# Nanobody substitutions against a DUF1476 protein

The target is a DUF1476 domain-containing protein from Hyphomicrobiales.

Target sequence: MTTFDKREEAFEKQFVMDEELKFKAAARRNRLLGLWAAERLGLAGTEADSYARQVVVAEFDEGGDNAVVAKVNGDLAAKGVNPGEEEIRARMDELMAKAVAQVKAGL

Starting nanobody, numbered sequentially along the chain: DVQLVESGGGVVQPGGSLRLSCVASGYPVRYAITGWYRQAPGKEREKVAHIDIDGFTEYADSAKGRFTISRDESKNTVYLQMNSLRPEDTAAYYCRAYVLSRGEHYWGQGTLVTVSS

In silico complex, binder last:
């Protein structure tokens, strides 16, 4: 079980009773991830929003987290920022925790 | 339980129109990316259109200008309006959703569209 798997399991145990918060947190995390990646690509404003949508398209077409990691890692590497897939997965975990906190706080 | 149920298929003449519906249960359509796919006999399944959680849409070249995907959150339904239908649009049409909170894709059972004179 990876660190991401352990965090996902713990999150589910803490969040299991409120499906509406899970839906909202997932949407928030998806947005935060796109913006996190866009910032590192030097994108802002509408360009950052457009990039976040491209990440979502990859997630939809290719099937989830692996497609997101591959796209973000490849795009960043092309710009000379070479975090590696492990770093990107760690950021996804961090951003899910942030998204849950933000939704609970009504932000 | 997540379920997707398509309806609205049928037999129409070339130039006709149909509206397909994909009724979702188990999640709000607002928090999923939903697409329509089709598979003609002997062909691979292909994406026709999708609508993301922000409401932005994309279309295959074969569908642009003729098909419109839309979402009605109050009925938890995604639609595909198909105009100016051609015989090559004949296919089984499938609704596909990616539910963000689940991290999973779901398919409906399909609805048949036949365009013939």
């Amino acid at each position: 079980m990876t660190t991401f798997d352990k965090r996902e399991e713990a999150f589910e145990k803490q969040f299991v009773m409120d499906e509406e918060l899970k839906f909202k947190a997932a949407a928030r995390r998806n947005r935060l991830l796109g913006l996190w990646a866009a910032e590192r690509l030097g994108l802002a404003g509408t360009e950052a929003d457009s990039y976040a949508r491209q990440v979502v398209v990859a997630e939809f077409d290719e099937g989830g987290d692996n497609a997101v990691v591959a796209k973000v890692n490849g795009d960043l590497a092309a710009k000379g920022v070479n975090p590696g897939e492990e770093e990107i997965r760690a950021r996804m975990d961090e951003l899910m925790a942030k998204a849950v906190a933000q939704v609970k706080a009504g932000l | 339980d997540v379920q997707l149920v398509e309806s609205g298929g049928g037999v129409v003449q070339p130039g006709g129109s149909l509206r397909l519906s994909c009724v979702a249960s188990g999640y709000p359509v607002r928090y999923a990316i939903t697409g329509w796919y089709r598979q003609a006999p002997g062909k691979e399944r292909e994406k026709v259109a999708h609508i993301d959680i922000d409401g932005f849409t994309e279309y295959a070249d074969s569908a642009k200008g003729r098909f419109t995907i839309s979402r009605d959150e109050s009925k938890n339904t995604v639609y595909l309006q198909m105009n100016s239908l051609r015989p090559e649009d004949t296919a089984a049409y499938y609704c596909r959703a990616y539910v963000l909170s689940r991290g999973e894709h779901y398919w409906g059972q399909g609805t048949l569209v036949t365009v013939s004179s």

Every structure, and every gain, loss or tie described here, is computed rather than measured.

## Ile53Phe + Phe56Tyr

Our first mutant, Ile53Phe + Phe56Tyr in CDR2, is predicted to bind about as well as the starting design, which remains our template. Ile53 only grazes the target's Ala27, whereas the larger phenylalanine reaches its Phe23 and Val56. Tyr56 adds a hydrogen bond to the target's Arg53. However, the binder's Tyr27 and Pro28 lose their hold on Phe23, so gains and losses may cancel.

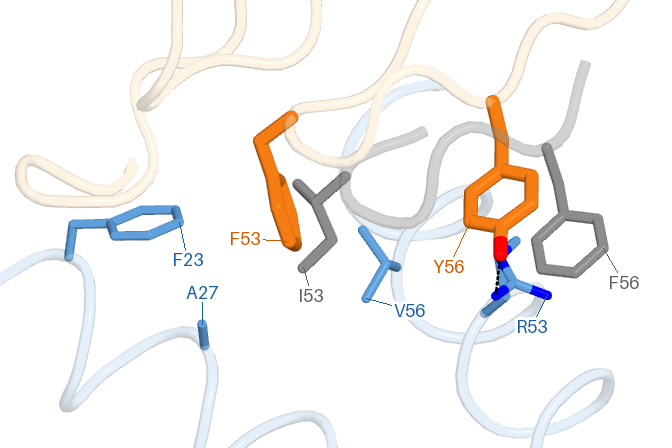
Ile53Phe + Phe56Tyr beside target Phe23, Ala27, Arg53 and Val56, with old side chains gray, new ones orange and target residues blue. Dashes in these pictures mark polar contacts in a single prediction; a bond that most other predictions lack is treated as absent in the text.

## Asp52Thr + Arg96Tyr

Asp52Thr + Arg96Tyr is computed to be strongly unfavorable. In the template, Asp52 of CDR2 hardly meets the target's Arg53, while Arg96 of CDR3 lies against target Phe60 and hydrogen-bonds to its backbone. A rigid tyrosine may be unable to do both, though the mutant yields no reliable complex to inspect.

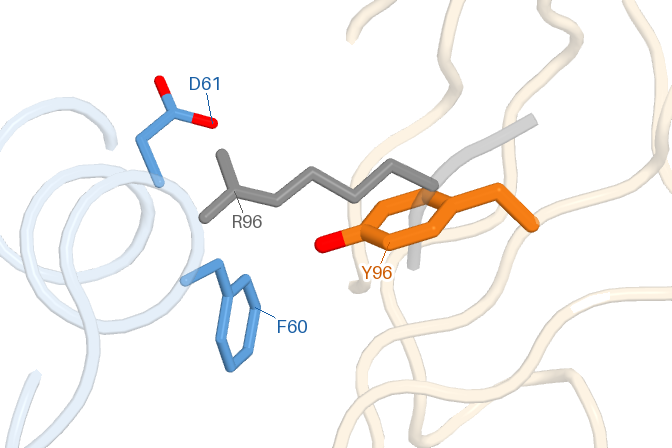
Arg96Tyr with target Phe60 and Asp61.

## Pro28Val + Arg96Tyr

Pro28Val + Arg96Tyr is predicted to bind far worse, with no trustworthy placement on the target. It replaces a CDR1 proline that rests on target Phe23. Since Arg96Tyr is shared with the previous mutant, we can suspect the loss of the arginine, although neither mutant tests it alone.

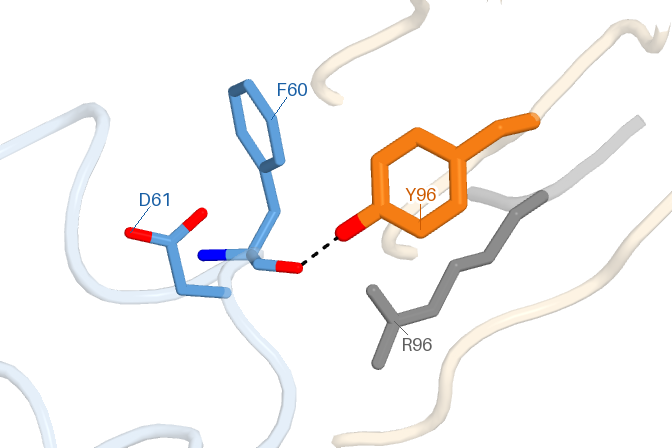
Arg96Tyr near the target's Phe60 and Asp61.

## Gly26Thr + Leu100Ser

With Gly26Thr + Leu100Ser, the computed effect is roughly neutral, and we keep the template. Position 26 has little contact before or after. In CDR3, Leu100 covers target Ala26, Ala27 and Asn30; serine trades that packing for a hydrogen bond to target Glu59. The binder's Tyr98 loses its own bond to Glu59, while its Val99 gains contact with Phe23. The loop appears able to redistribute its contacts.

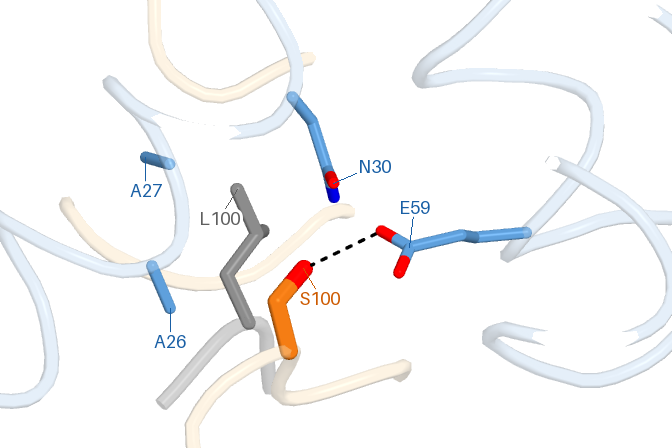
Leu100Ser with target Ala26, Ala27, Asn30 and Glu59.

## Phe56Asp + Glu104Arg

Predicted binding is much worse for Phe56Asp + Glu104Arg. Phe56 normally leans on the target's Arg53, and Glu104 in CDR3 has no stable partner. Aspartate might seem a natural match for arginine, but it gives up the ring's broad surface. With the complex uncertain, we cannot say which substitution is responsible.

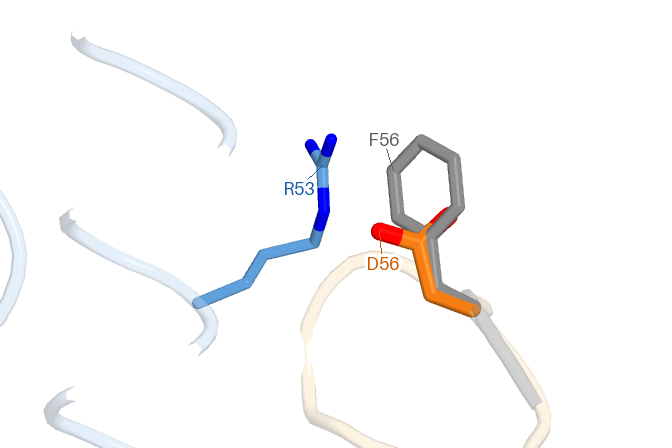
Phe56Asp, overlaid on the template's pose, beside target Arg53.

## Tyr27Leu + Ile33Tyr

In CDR1, Tyr27Leu + Ile33Tyr is computed to be highly unfavorable. Tyr27 contacts target Phe23, and Ile33 fits against target Val56 and Phe60. Leucine removes an aromatic contact, and tyrosine may crowd a space suited to isoleucine, but no dependable model emerges to confirm either idea.

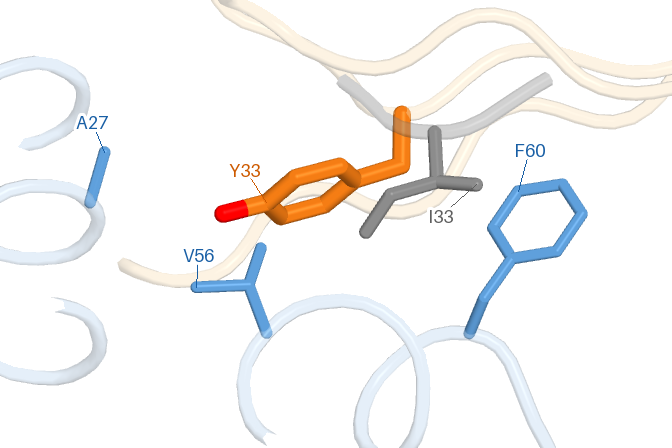
Ile33Tyr with target Ala27, Val56 and Phe60.

## Leu100Ile + Ser101Lys

The mutant Leu100Ile + Ser101Lys is predicted to bind far worse, and its position on the target is unresolved. Ser101 sits against target Lys22 and Phe23, where a lysine would bring bulk and a like charge. Isoleucine also changes the shape presented to the target's Ala26 and Ala27. Position 100 accepted serine earlier, which casts some suspicion on Lys101.

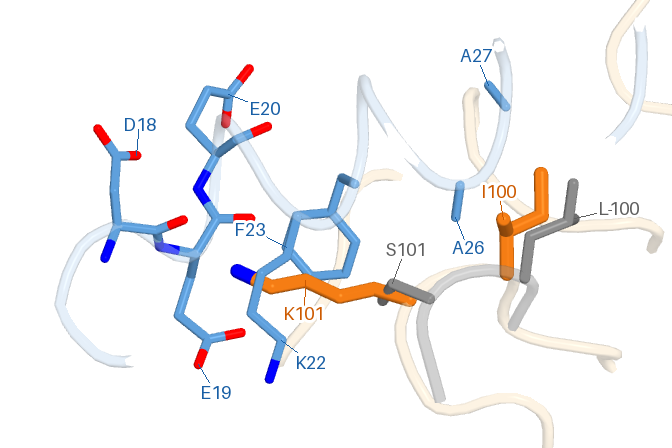
Leu100Ile + Ser101Lys, overlaid on the template's pose, with target residues including Glu19, Lys22, Phe23, Ala26 and Ala27.

## Phe56Asp + Arg96Leu

For Phe56Asp + Arg96Leu, the computed effect is severely unfavorable, leaving no credible complex. The ring against target Arg53 is gone, and leucine's side chain cannot supply the hydrogen bond to the backbone of target Phe60. Either loss could matter.

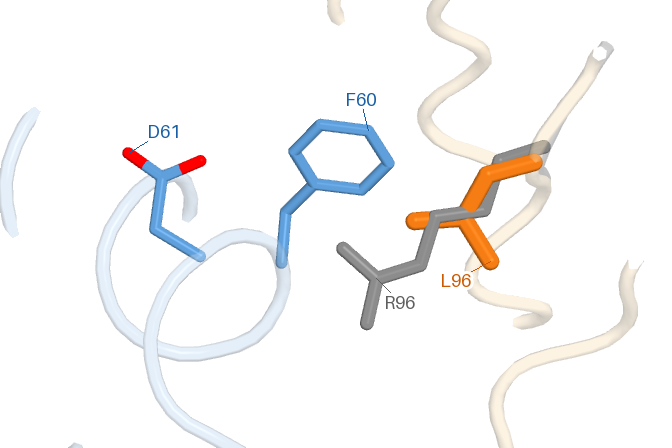
Arg96Leu beside target Phe60 and Asp61.

## Tyr31Asn + Phe56Ser

Tyr31Asn + Phe56Ser is also predicted to bind much worse. Tyr31 in CDR1 spans target Phe23, Lys24 and Ala27, and Phe56 covers target Arg53. Small polar residues probably leave too little packing surface, though the modelled arrangement is too uncertain to tell.

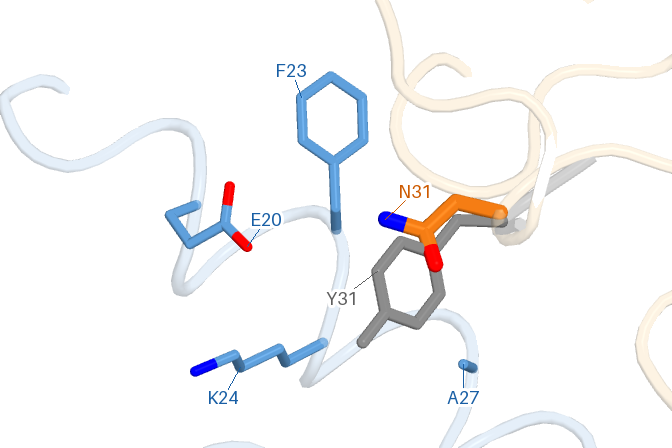
Tyr31Asn, overlaid on the template's pose, with target Glu20, Phe23, Lys24 and Ala27.

## His50Met + Tyr98Ser

We find His50Met + Tyr98Ser computed to be strongly unfavorable. His50 in CDR2 meets target Val57 and Phe60. Tyr98 in CDR3 hydrogen-bonds to target Glu59 and lies along Glu59, Phe60 and Gly64. Serine keeps a hydroxyl but lacks the reach. Stripping both rings from around Phe60 may be why no convincing complex forms.

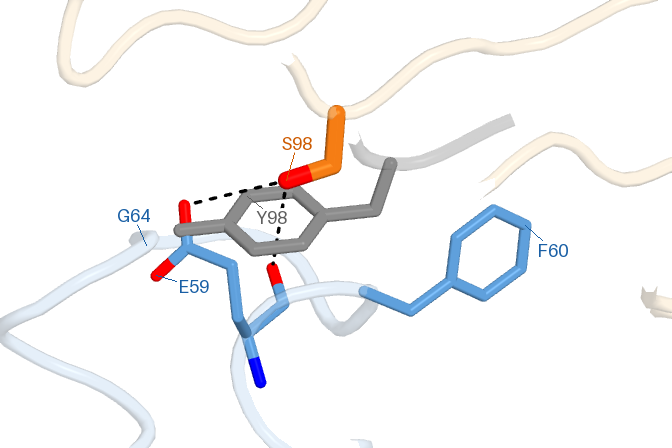
Tyr98Ser with target Glu59, Phe60 and Gly64.

## Ile53Phe + Gly103Lys

Ile53Phe + Gly103Lys is predicted to bind better and becomes our template. Phe53 turns a glancing contact into packing against target Ala27 and Val56. In CDR3, where glycine had no lasting contact, Lys103 forms a salt bridge with target Asp65, despite lying near the positive Arg29. The binder's Tyr31 shifts from Ala27 toward Glu20. Phe53 brought no net gain alongside Tyr56, so the lysine may be important, but this pairing does not isolate it.

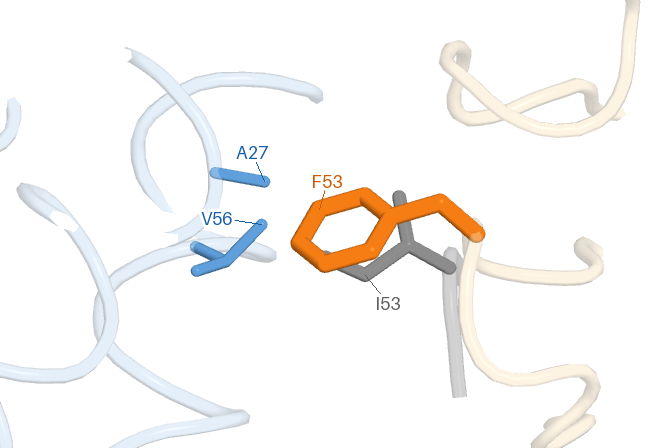
Ile53Phe with target Ala27 and Val56.

## Ile33Glu + Ser101Arg

Against the new template, Ile33Glu + Ser101Arg is computed to be very unfavorable, and the complex is poorly defined. Glutamate would put a charge against the target's nonpolar Val56 and Phe60. Arginine, like lysine earlier, would put a long positive side chain near its Lys22. Both are plausible liabilities.

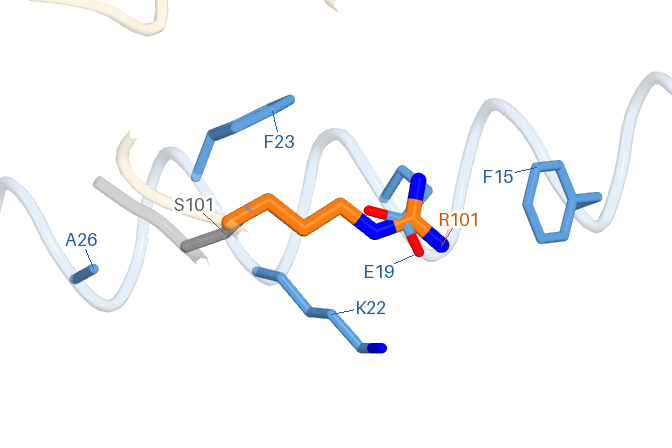
Ser101Arg, overlaid on the template's pose, with target Phe15, Glu19, Lys22, Phe23 and Ala26.

## Tyr31Arg + Phe56Gly

Tyr31Arg + Phe56Gly is predicted to bind far worse. Tyr31 now hydrogen-bonds to target Glu20 and contacts Phe23 and Lys24. Arginine could pair with Glu20, but might be repelled by Lys24, while glycine leaves no side chain to meet target Arg53. Without a reliable structure, these remain inferences.

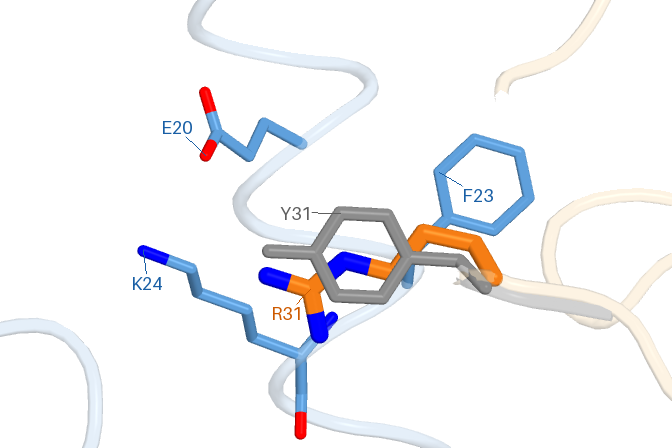
Tyr31Arg, overlaid on the template's pose, with target Glu20, Phe23 and Lys24.

## Tyr31His + Gly55Asp

The pair Tyr31His + Gly55Asp is computed to be favorable, and we carry both forward. Histidine keeps the hydrogen bond to target Glu20 and the packing with Glu20 and Phe23, while releasing Lys24. The binder's neighboring Arg30 gains a salt bridge to Glu20, perhaps helped by the smaller ring. Position 55 in CDR2 makes no persistent contact as either residue, so contacts do not explain any part it plays.

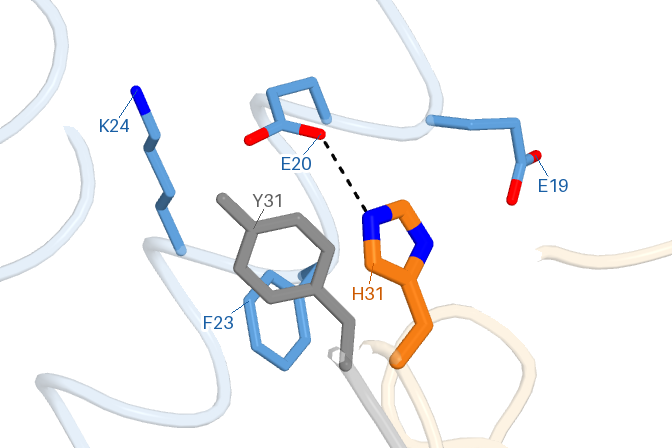
Tyr31His with target Glu19, Glu20, Phe23 and Lys24.

## Thr34Leu + Phe56Tyr

Thr34Leu + Phe56Tyr is predicted to bind worse, so the template stands. Position 34 in CDR1 only brushes target Phe60 with either side chain. Tyr56 rests on target Arg53 as phenylalanine did, this time without a hydrogen bond. The binder's Arg96 and Tyr98 even gain contacts, so the interface does not account for the decline.

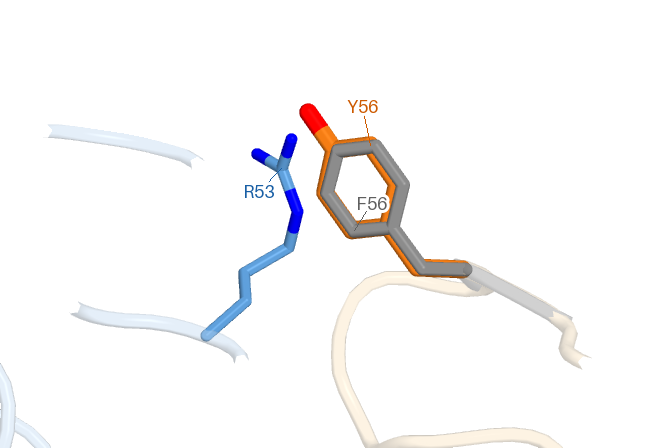
Phe56Tyr beside target Arg53.

## Phe53Tyr + Phe56Arg

With Phe53Tyr + Phe56Arg, predicted binding is better, and this mutant becomes the template. Tyr53 retains the ring's contacts with target Phe23, Ala27 and Val56, and its hydroxyl adds a hydrogen bond to Asn30. Arg56 still lies against the target's Arg53, despite their like charges. Arginines can stack, so its long chain and flat tip may preserve a surface that aspartate, serine and glycine cannot offer. The new hydrogen bond is a plausible source of the gain, but the substitutions are not separated.

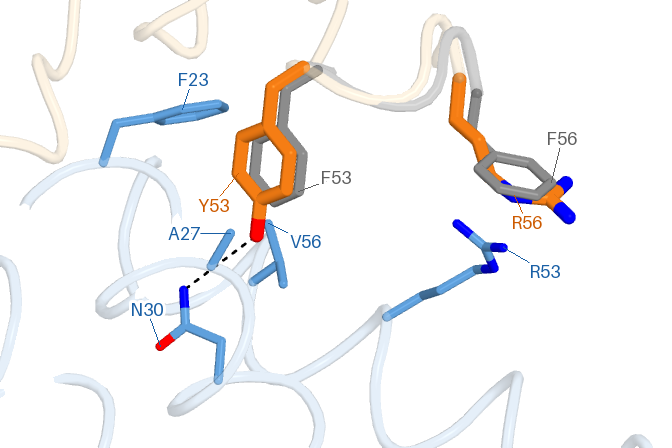
Phe53Tyr + Phe56Arg with target Phe23, Ala27, Asn30, Arg53 and Val56.

## Arg96Lys + Tyr98Asp

Arg96Lys + Tyr98Asp is computed to be unfavorable and is not kept. Arg96 hydrogen-bonds to the backbone of target Phe60 and Asp61; lysine keeps only the bond to Phe60. Asp98 replaces tyrosine's hydrogen bond to target Glu59 with a nearby like charge. The binder's Tyr53 and His105 also lose their bonds to Asn30 and Phe60, respectively, suggesting that the disturbance spreads.

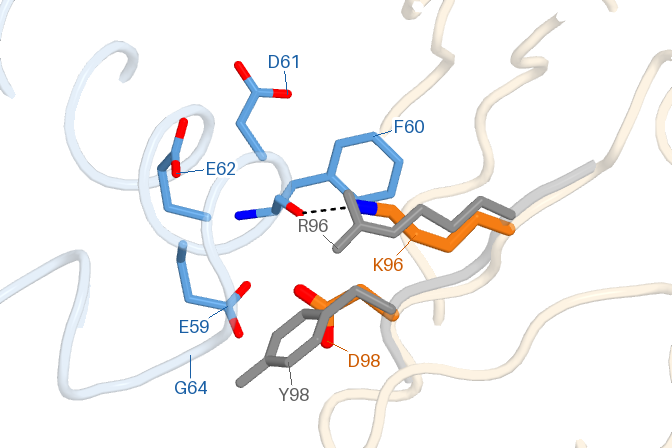
Arg96Lys + Tyr98Asp with target Glu59, Phe60, Asp61, Glu62 and Gly64.

## The resulting design and what the target wants

The best design carries Tyr31His + Ile53Tyr + Gly55Asp + Phe56Arg + Gly103Lys. It is predicted to bind far better than the starting nanobody, with a confidently modelled interface.

Final sequence: DVQLVESGGGVVQPGGSLRLSCVASGYPVRHAITGWYRQAPGKEREKVAHIDYDDRTEYADSAKGRFTISRDESKNTVYLQMNSLRPEDTAAYYCRAYVLSRKEHYWGQGTLVTVSS

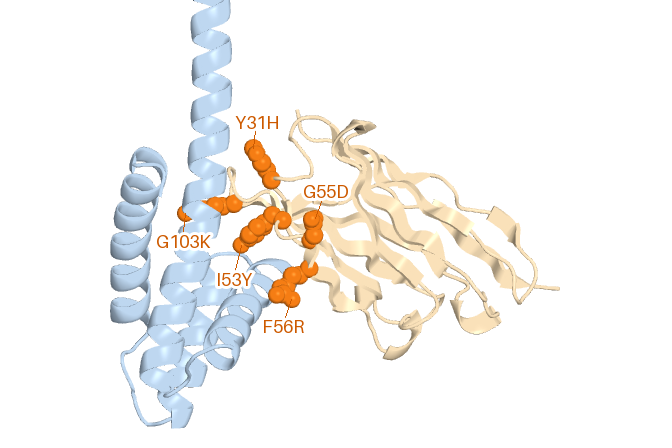
The whole final complex, with the target pale blue, the binder pale orange and side chains that differ from the start as orange spheres.

The predictions favor enclosing the target's Phe60 with nonpolar and aromatic side chains: the binder's Ile33, Tyr37, His50 and Tyr98. They also favor hydrogen-bond donors around it, with Arg96 and His105 reaching the target's backbone and Tyr98 reaching Glu59.

Around the target's Phe23 and Ala27, they favor rings that can both pack and hydrogen-bond: His31 to Glu20, and Tyr53 to Asn30. Leu100 adds packing but appears replaceable, and the small Ser101 fits beside target Lys22 while bonding to Glu19.

Positive binder residues suit the target's acidic groups, pairing Arg30 with Glu20, Lys47 with Asp61, and Lys103 with Asp65. Binder position 56 seems to need a large side chain against target Arg53, even a positive one.

The predictions discourage replacing Arg96 or Tyr98, putting tyrosine or glutamate at 33, shrinking 56, placing asparagine or arginine at 31, and adding a long positive side chain at 101. Because every mutant carries paired substitutions, each of these preferences remains an inference.